The target is large ribosomal subunit protein uL23: MRVDQLYDVLISPIFSEKATLGAESRKYIFKVLEQANKAKISMAIEKIFNVKVEKVNIIKVPAKKRVFKQIKGVKSGFKKAVVTLQTGYSLDLMAS

The starting nanobody, numbered sequentially along its chain: QVQLVESGGGLVQAGGSLRLSCAASGSVYGIILMGWYRQAPGKQRDFLAVINKREYADYADSVKGRFTISRDNAKNTAYLQMNSLKVEDTAVYYCAALVFGPGIRRYWGQGTQVTVSS

The predicted pose of the binder on its target:
């Protein structure tokens, strides 16, 4: 699979109190495209950050049908991905 | 805000070589990937190569073995060495950078023309 297609699946990191605690256990949360699958997400993280992924857990977040016509595509459904890295790896994710 | 400036394009004979450069400026600390794409007239923009901060590279099958991407992290510059050029390599070549910040953003350069004559 082409690397340029890989980074299109990642939309943004998710920074929260839970995400911060997950970093200590090698877990990181990303907002990803609705059509992304575990294999693509895993490969994207590994190639972008040069790490090894242990597993990916996907959480589908239901869409809301309010006012989304004023914000292009932002209110479509999306997925969260909980990415667990192999031991010895970490991501330097900064709160923004 | 990252600005990318390509250079090194031009006219070259088939079988020849050319080296493209892409200098990044602005908020360059967050650049995690740099890559090269090209677009021929009437075609979609095609992926060529990408390189991460640790200099691991990946290539499109169409250019593997002929093109080499590299980067100089101190200069925030990416390079594309293009060997054994063919007429079908004629295109506008674009640099891209993937930047990590509040969201993940992609920035593009203006493009540089490469023309391969037979």
């Amino acid at each position: 699979m082409r690397v340029d297609q890989l980074y299109d699946v990642l939309i943004s990191p998710i920074f929260s109190e839970k995400a911060t605690l997950g970093a200590e256990s090698r877990k990181y949360i990303f907002k990803v495209l609705e059509q992304a699958n575990k294999a693509k997400i895993s490969m994207a993280i590994e190639k972008i950050f040069n790490v090894k992924v242990e597993k990916v857990n996907i959480i589908k977040v239901p869409a809301k049908k309010r006012v989304f016509k004023q914000i292009k595509g932002v209110k479509s459904g999306f997925k969260k991905a909980v990415v667990t890295l192999q031991t010895g790896y970490s991501l330097d994710l900064m709160a923004s | 805000q990252v600005q990318l400036v390509e250079s090194g394009g031009g006219l070259v004979q088939a079988g020849g070589s050319l080296r493209l450069s892409c200098a990044a400026s602005g908020s360059v600390y967050g650049i995690i990937l740099m890559g090269w794409y090209r677009q021929a007239p009437g075609k979609q923009r095609d992926f060529l190569a990408v390189i991460n901060k640790r200099e691991y590279a990946d290539y499109a099958d169409s250019v593997k073995g002929r093109f080499t991407i590299s980067r100089d992290n101190a200069k925030n510059t990416a390079y594309l060495q293009m060997n054994s050029l063919k007429v079908e390599d004629t295109a506008v070549y674009y640099c891209a950078a993937l930047v990590f910040g509040p969201g993940i953003r992609r920035y593009w350069g203006q493009g540089t023309q490469v023309t391969v004559s037979s």

All structures and binding changes here are computed predictions, and none has been checked by measurement.

## Variant 1

Problem: What does Y56T+L98P+R106T do to the starting nanobody?

Solution: It is predicted to be harmful. Neither design has a reliable placement on the target, so contacts cannot explain the difference. The starting design remains the current lead.

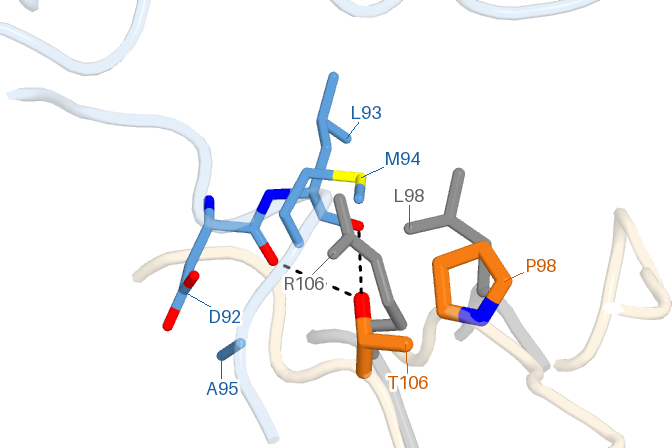
R106T and L98P near target Asp92 to Ala95, with the old binder overlaid on the new pose, old side chains gray, new ones orange and target residues blue. Throughout, dashed lines are the polar contacts of just the one model drawn; some don't hold up in repeat predictions, and the text doesn't count them.

## Variant 2

Problem: How does G30S, in CDR1, fare?

Solution: It is predicted to bind better and becomes the current lead. The nanobody now has a credible pose, with Ser30 hydrogen bonding to the backbone of target Asp92, Leu93 and Met94 and resting against Leu93. Serine's hydroxyl, which glycine lacks, plausibly helps anchor this target loop.

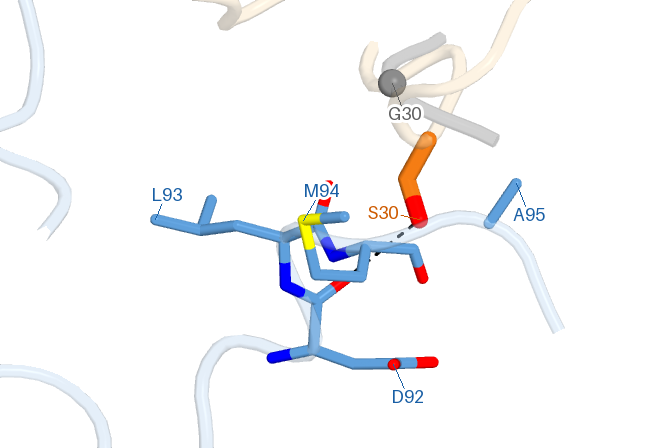
G30S beside target Asp92 to Ala95, with the old binder overlaid on the new pose.

## Variant 3

Problem: What follows from L33I+I104T+R106P?

Solution: Predicted binding is far worse, and the pose becomes uncertain. In the current lead, Leu33 touches target Val3 and Ile48, Ile104 lies along target Tyr7 and Leu10 to Ser12, and Arg106 hydrogen bonds to target Asp4 and Tyr7. Threonine is less hydrophobic and proline cannot donate hydrogen bonds, but no swap can be blamed individually.

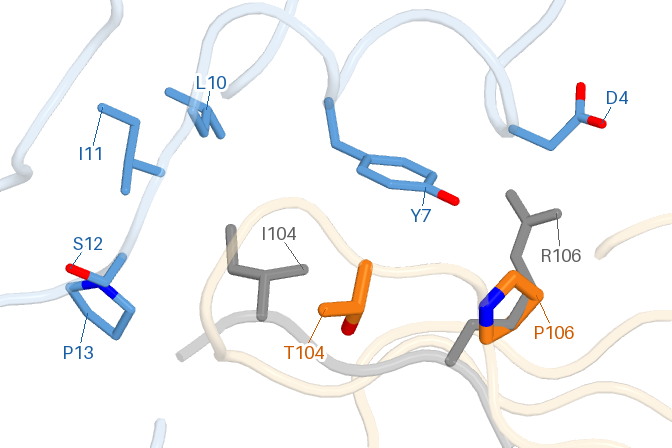
I104T and R106P overlaid on the earlier pose, near target Asp4, Tyr7 and Leu10 to Pro13.

## Variant 4

Problem: What do the conservative swaps I32L+D58E change?

Solution: They are predicted to be very helpful, and both are kept. Ile32 meets target Phe49, whereas Leu32 also reaches Ile48. Asp58 only grazes the target's N-terminus, while the longer Glu58 contacts target Val3 and forms a salt bridge with Lys47.

Elsewhere, binder Arg54 pairs with target Asp92, and binder Phe100 and Ile104 gain target Phe15 and Pro13, respectively. Binder Tyr29 leaves Phe15, and Ser30 gives up some hydrogen bonds. Credit cannot be divided between the swaps.

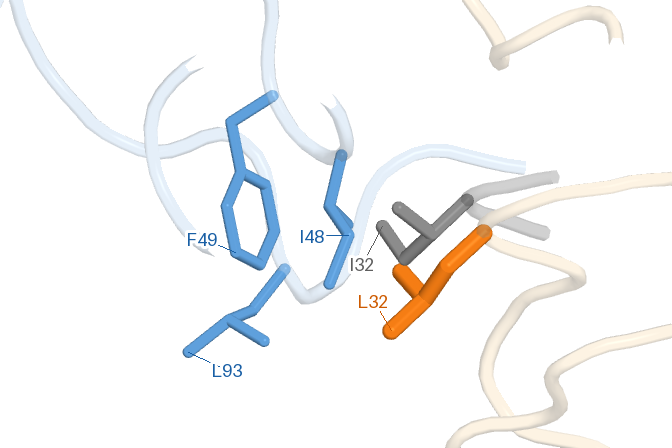
I32L with target Ile48, Phe49 and Leu93.

## Variant 5

Problem: What happens with N52I in CDR2?

Solution: The variant is predicted to bind far worse and has no dependable pose. Binder Asn52 hydrogen bonds to the backbone of target Lys47. Isoleucine's side chain cannot do so, which suggests that this polar contact matters.

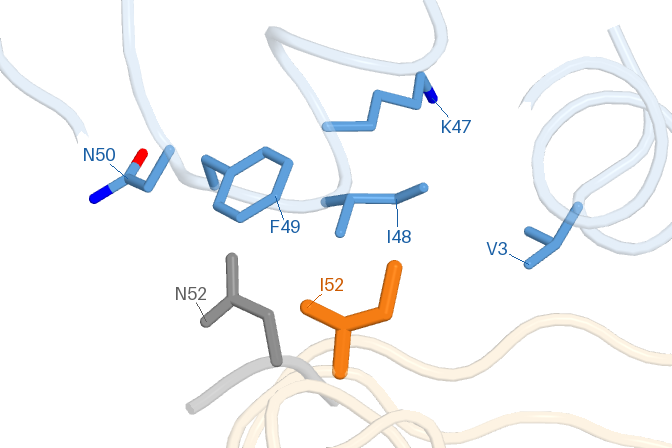
N52I near target Val3 and Lys47 to Asn50.

## Variant 6

Problem: How does S30N+L98I compare with the current lead?

Solution: It is predicted to be very harmful. Ser30 bonds to the backbone of target Leu93, but the larger Asn30 merely brushes Asp92. Leu98 touches target Tyr7 and Ile48, while Ile98 keeps only Tyr7. Binder Lys53 and Arg54 also lose their bonds to target Asp92, and binder Ile104 loses side-chain contact with target Ile11.

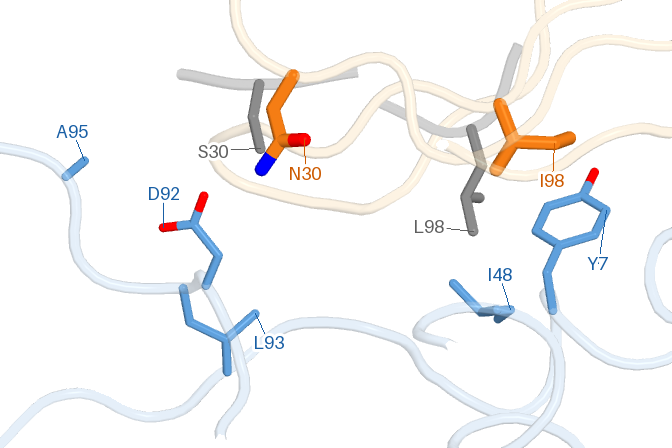
S30N and L98I with target Tyr7, Ile48, Asp92, Leu93 and Ala95.

## Variant 7

Problem: What is the effect of R54N+I104V?

Solution: The prediction is far worse binding, without a trustworthy pose. Neutral asparagine cannot reproduce Arg54's salt bridge to target Asp92. Valine is shorter than Ile104, which covers target Leu10 to Pro13 and Phe30. Either change could be responsible.

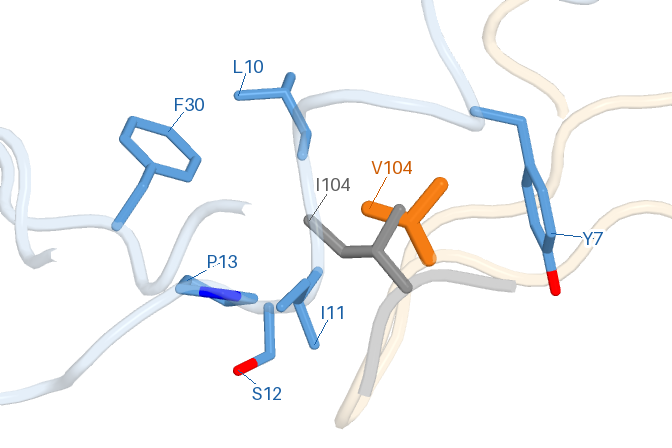
I104V near target Tyr7, Leu10 to Pro13 and Phe30.

## Variant 8

Problem: What does L98I do alone?

Solution: It is predicted to bind far worse. Ile98 retains target Tyr7 but loses Ile48, and the salt bridge from binder Arg54 to target Asp92 disappears. Branching closer to the backbone may fit poorly among the current lead's neighboring side chains.

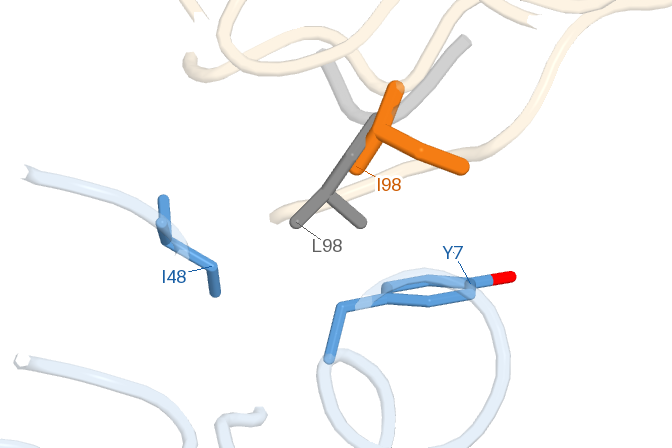
L98I with target Tyr7 and Ile48.

## Variant 9

Problem: Does removing a hydroxyl with Y29F matter?

Solution: The swap is predicted to be harmful. Both rings rest on target Met94, so the local contacts do not explain the result. The only visible loss is elsewhere, between binder Arg54 and target Asp92.

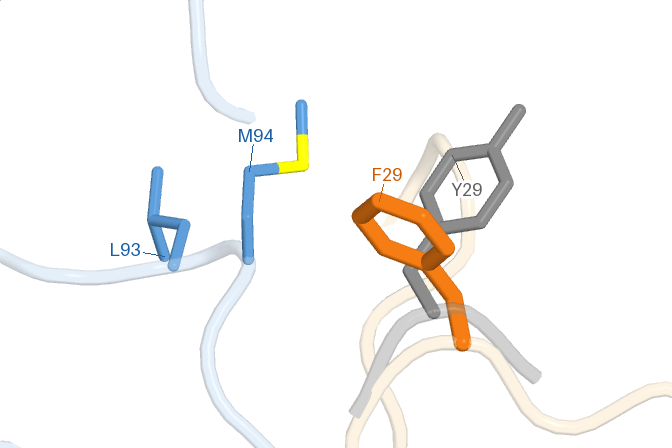
Y29F beside target Leu93 and Met94.

## Variant 10

Problem: How does Y56W+E58G+R106Y fare?

Solution: Predicted binding drops sharply, and no clear pose remains. Tryptophan enlarges the binder ring that sits on target Asn50. The other swaps remove the charges by which Glu58 pairs with target Lys47 and Arg106 with target Asp8, a plausible cause of the decline.

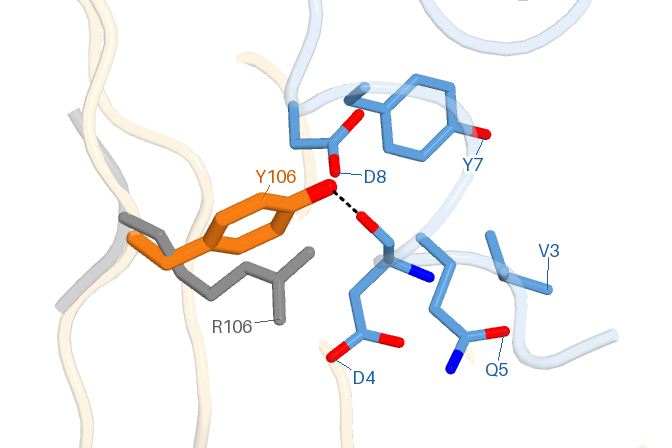
R106Y near target Val3, Asp4, Gln5, Tyr7 and Asp8.

## Variant 11

Problem: What comes of Y29H+N52K+I104L?

Solution: This combination is predicted to be very harmful and leaves the placement unresolved. It alters the ring on target Met94, replaces the amide bonded to target Lys47 with a like-charged lysine, and reshapes the side chain on target Leu10 to Pro13. Their separate effects are unknown.

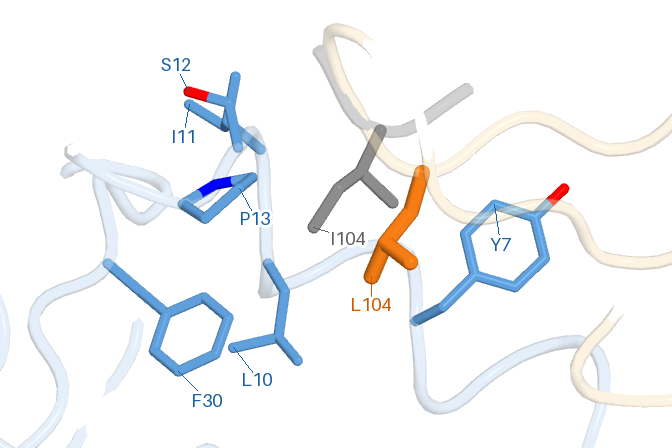
I104L near target Tyr7, Leu10 to Pro13 and Phe30.

## Variant 12

Problem: How do the swaps behave together in Y29F+L98I?

Solution: The pair is predicted to bind far worse. Phe29 leaves target Met94 and just skims Ala95, while Ile98 again loses target Ile48. Binder Ser30, Lys53 and Arg54 lose bonds to target Leu93 or Asp92. New contacts with target Arg2 and Val3 apparently do not compensate.

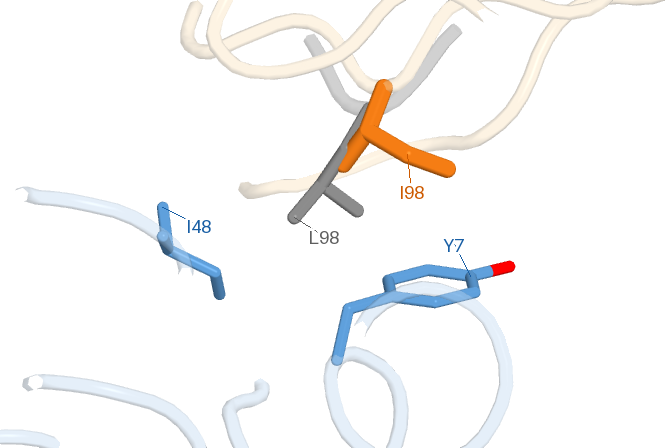
L98I with target Tyr7 and Ile48.

## Variant 13

Problem: What does L33A+L98I+F100Y do?

Solution: It is predicted to be helpful, and all three swaps enter the current lead. Ala33 and Ile98 both keep target Tyr7 and give up Ile48. Tyr100, like phenylalanine, covers target Pro13, Phe15, Leu93 and Met94. Binder Arg54 loses its salt bridge to target Asp92, so that pairing appears dispensable here.

These contacts do not explain the gain. The smaller Ala33 might make room for Ile98, but no variant tests that in isolation.

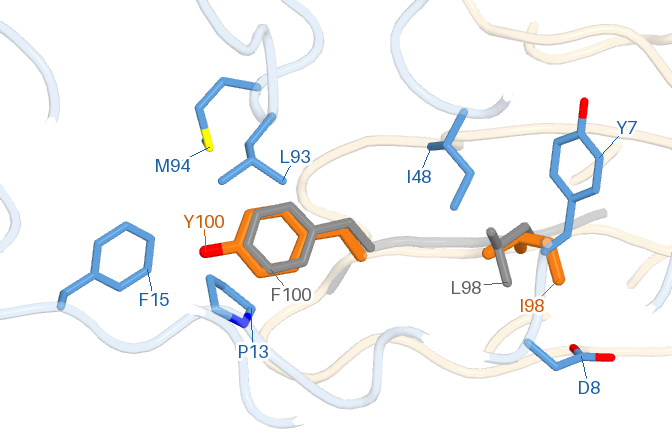
F100Y and L98I with target Tyr7, Asp8, Pro13, Phe15, Ile48, Leu93 and Met94.

## Variant 14

Problem: What happens with I104P in CDR3?

Solution: It is predicted to bind worse. Ile104 lies against target Leu10 to Pro13 and Phe30, pairing backbone to backbone with Ile11. Pro104 makes no lasting contact, probably because proline has less reach and no backbone NH. The pose shifts, gaining contacts with target Arg2, Tyr7 and Ile48 but loosening CDR1's hold on Leu93 to Ala95.

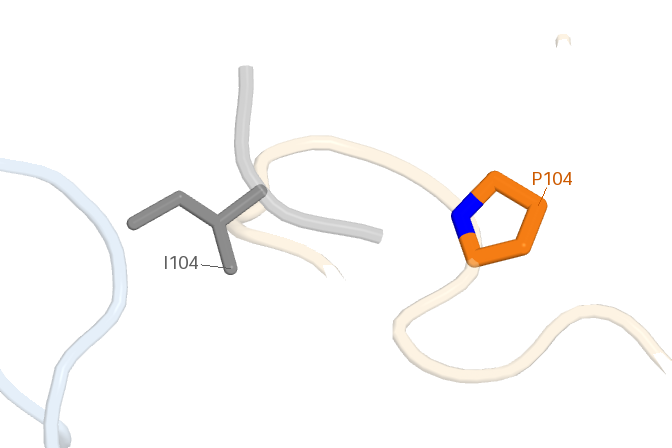
I104P, with the old binder overlaid on the new pose and no target residue near enough to draw.

## Variant 15

Problem: What is the result of S30I+Y100D+I104K?

Solution: A large loss of binding is predicted, with no convincing pose. Ile30 lacks serine's hydroxyl beside target Leu93. Asp100 and Lys104 put charges where hydrophobic side chains cover target Phe15 and Phe30, respectively. Any of these could contribute.

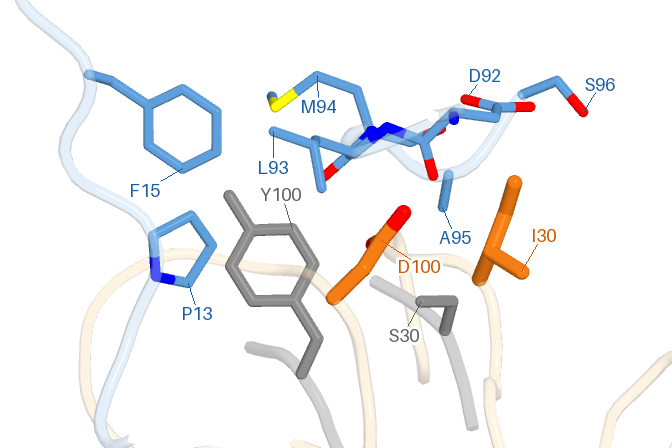
Y100D and S30I near target Pro13, Phe15 and Asp92 to Ser96.

## Variant 16

Problem: How does Y100V change things?

Solution: The swap is predicted to be harmful. Tyrosine spans target Pro13, Phe15, Leu93 and Met94, whereas valine scarcely reaches Leu93. Binder Tyr29 and Ser30 also lose contacts with target Leu93 to Ala95, although Glu58 gains target Val3. Hydrophobicity without size seems insufficient here.

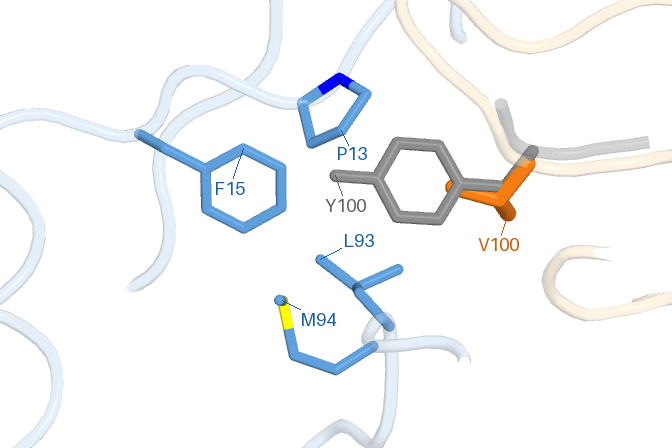
Y100V with target Pro13, Phe15, Leu93 and Met94.

## Variant 17

Problem: What does Y29I+R54K+I104V bring?

Solution: It is predicted to bind far worse. Ile29 loses target Met94 and the backbone bond to Ala95. Lys54 touches target Asn50 as arginine does. Val104 keeps its backbone bond to target Ile11 but touches none of the surrounding residues. The thinner packing at binder positions 29 and 104 is a likely cause.

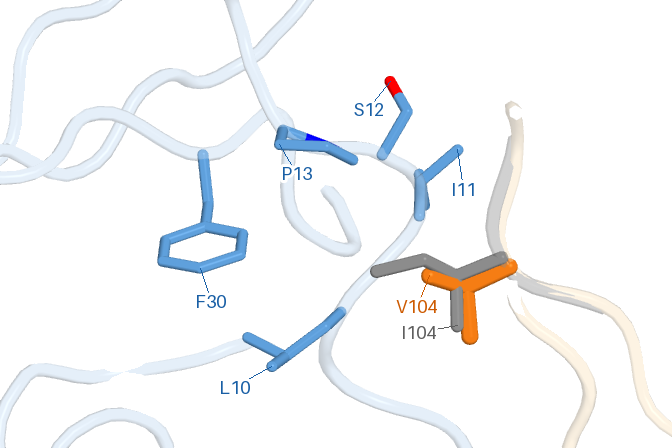
I104V with target Leu10 to Pro13 and Phe30.

## Variant 18

Problem: What about a different ring, with Y100H?

Solution: Predicted binding is worse. His100 keeps target Pro13 and Leu93 and adds a hydrogen bond to the Leu93 backbone, but loses Phe15 and Met94. As with valine, reduced coverage of this hydrophobic patch seems costly, even with a new polar bond.

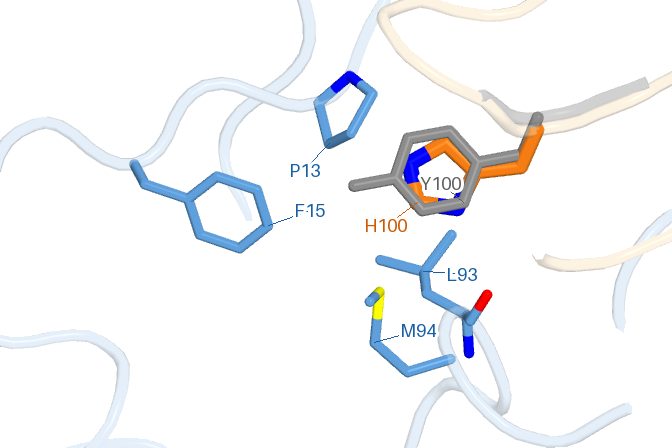
Y100H with target Pro13, Phe15, Leu93 and Met94.

## Variant 19

Problem: How does N52F fare?

Solution: It is predicted to be very harmful. Phe52 lies against target Tyr7, Lys47 and Ile48 but forfeits asparagine's hydrogen bond to the Lys47 backbone. Binder Ser30 and Lys53 also lose contacts with target Met94. Together with N52I, this suggests that hydrophobic bulk cannot replace the amide.

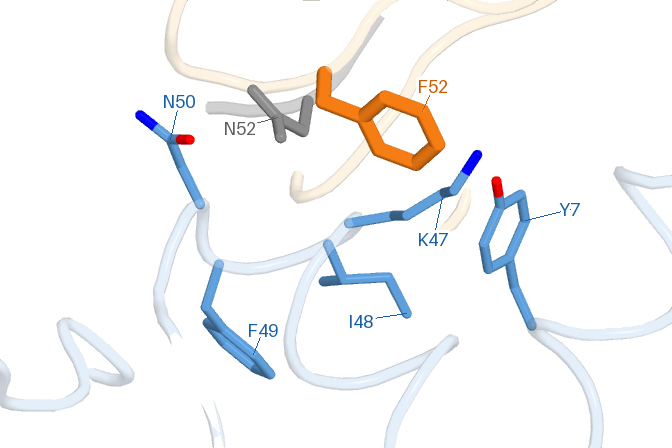
N52F with target Tyr7 and Lys47 to Asn50.

## What this target favors

The best design is variant 13, carrying G30S+I32L+L33A+D58E+L98I+F100Y. It has a confidently modelled interface and is predicted to bind far better than the start.

Its sequence: QVQLVESGGGLVQAGGSLRLSCAASGSVYSILAMGWYRQAPGKQRDFLAVINKREYAEYADSVKGRFTISRDNAKNTAYLQMNSLKVEDTAVYYCAAIVYGPGIRRYWGQGTQVTVSS

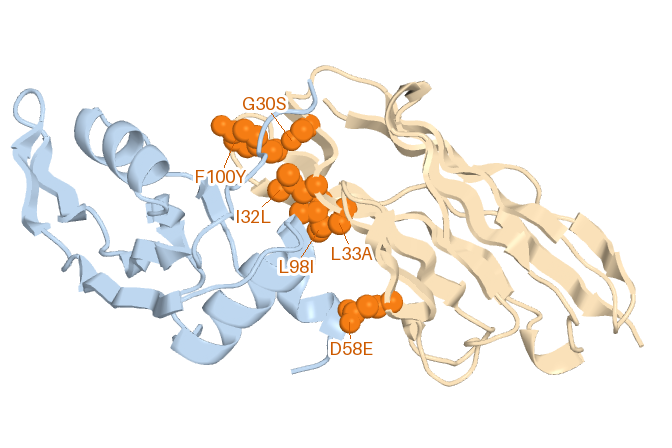
The final complex, with the target pale blue, the binder pale orange and side chains changed from the start as orange spheres.

The predictions favor broad hydrophobic coverage from CDR3: a large aromatic at binder position 100 over target Pro13, Phe15, Leu93 and Met94, and isoleucine at 104 along target Leu10 to Pro13 and Phe30. In CDR1, they favor Tyr29 and a small, polar Ser30 against target Leu93 to Ala95, with Leu32 on target Ile48 and Phe49.

Binder Asn52 is favored for bonding to the target Lys47 backbone. The best model also pairs binder Lys53, Glu58 and Arg106 with target Asp92, Lys47 and Asp8, respectively, though these charges are never tested singly. Binder Ala33 and Ile98 sit on target Tyr7, with Ile98 favored only alongside Ala33 and Tyr100.

The predictions argue against hydrophobic residues at binder position 52, smaller side chains at 100, proline at 104 and phenylalanine at 29. Combinations that remove the salt-bridging charges or bring charge onto the hydrophobic patches are also disfavored.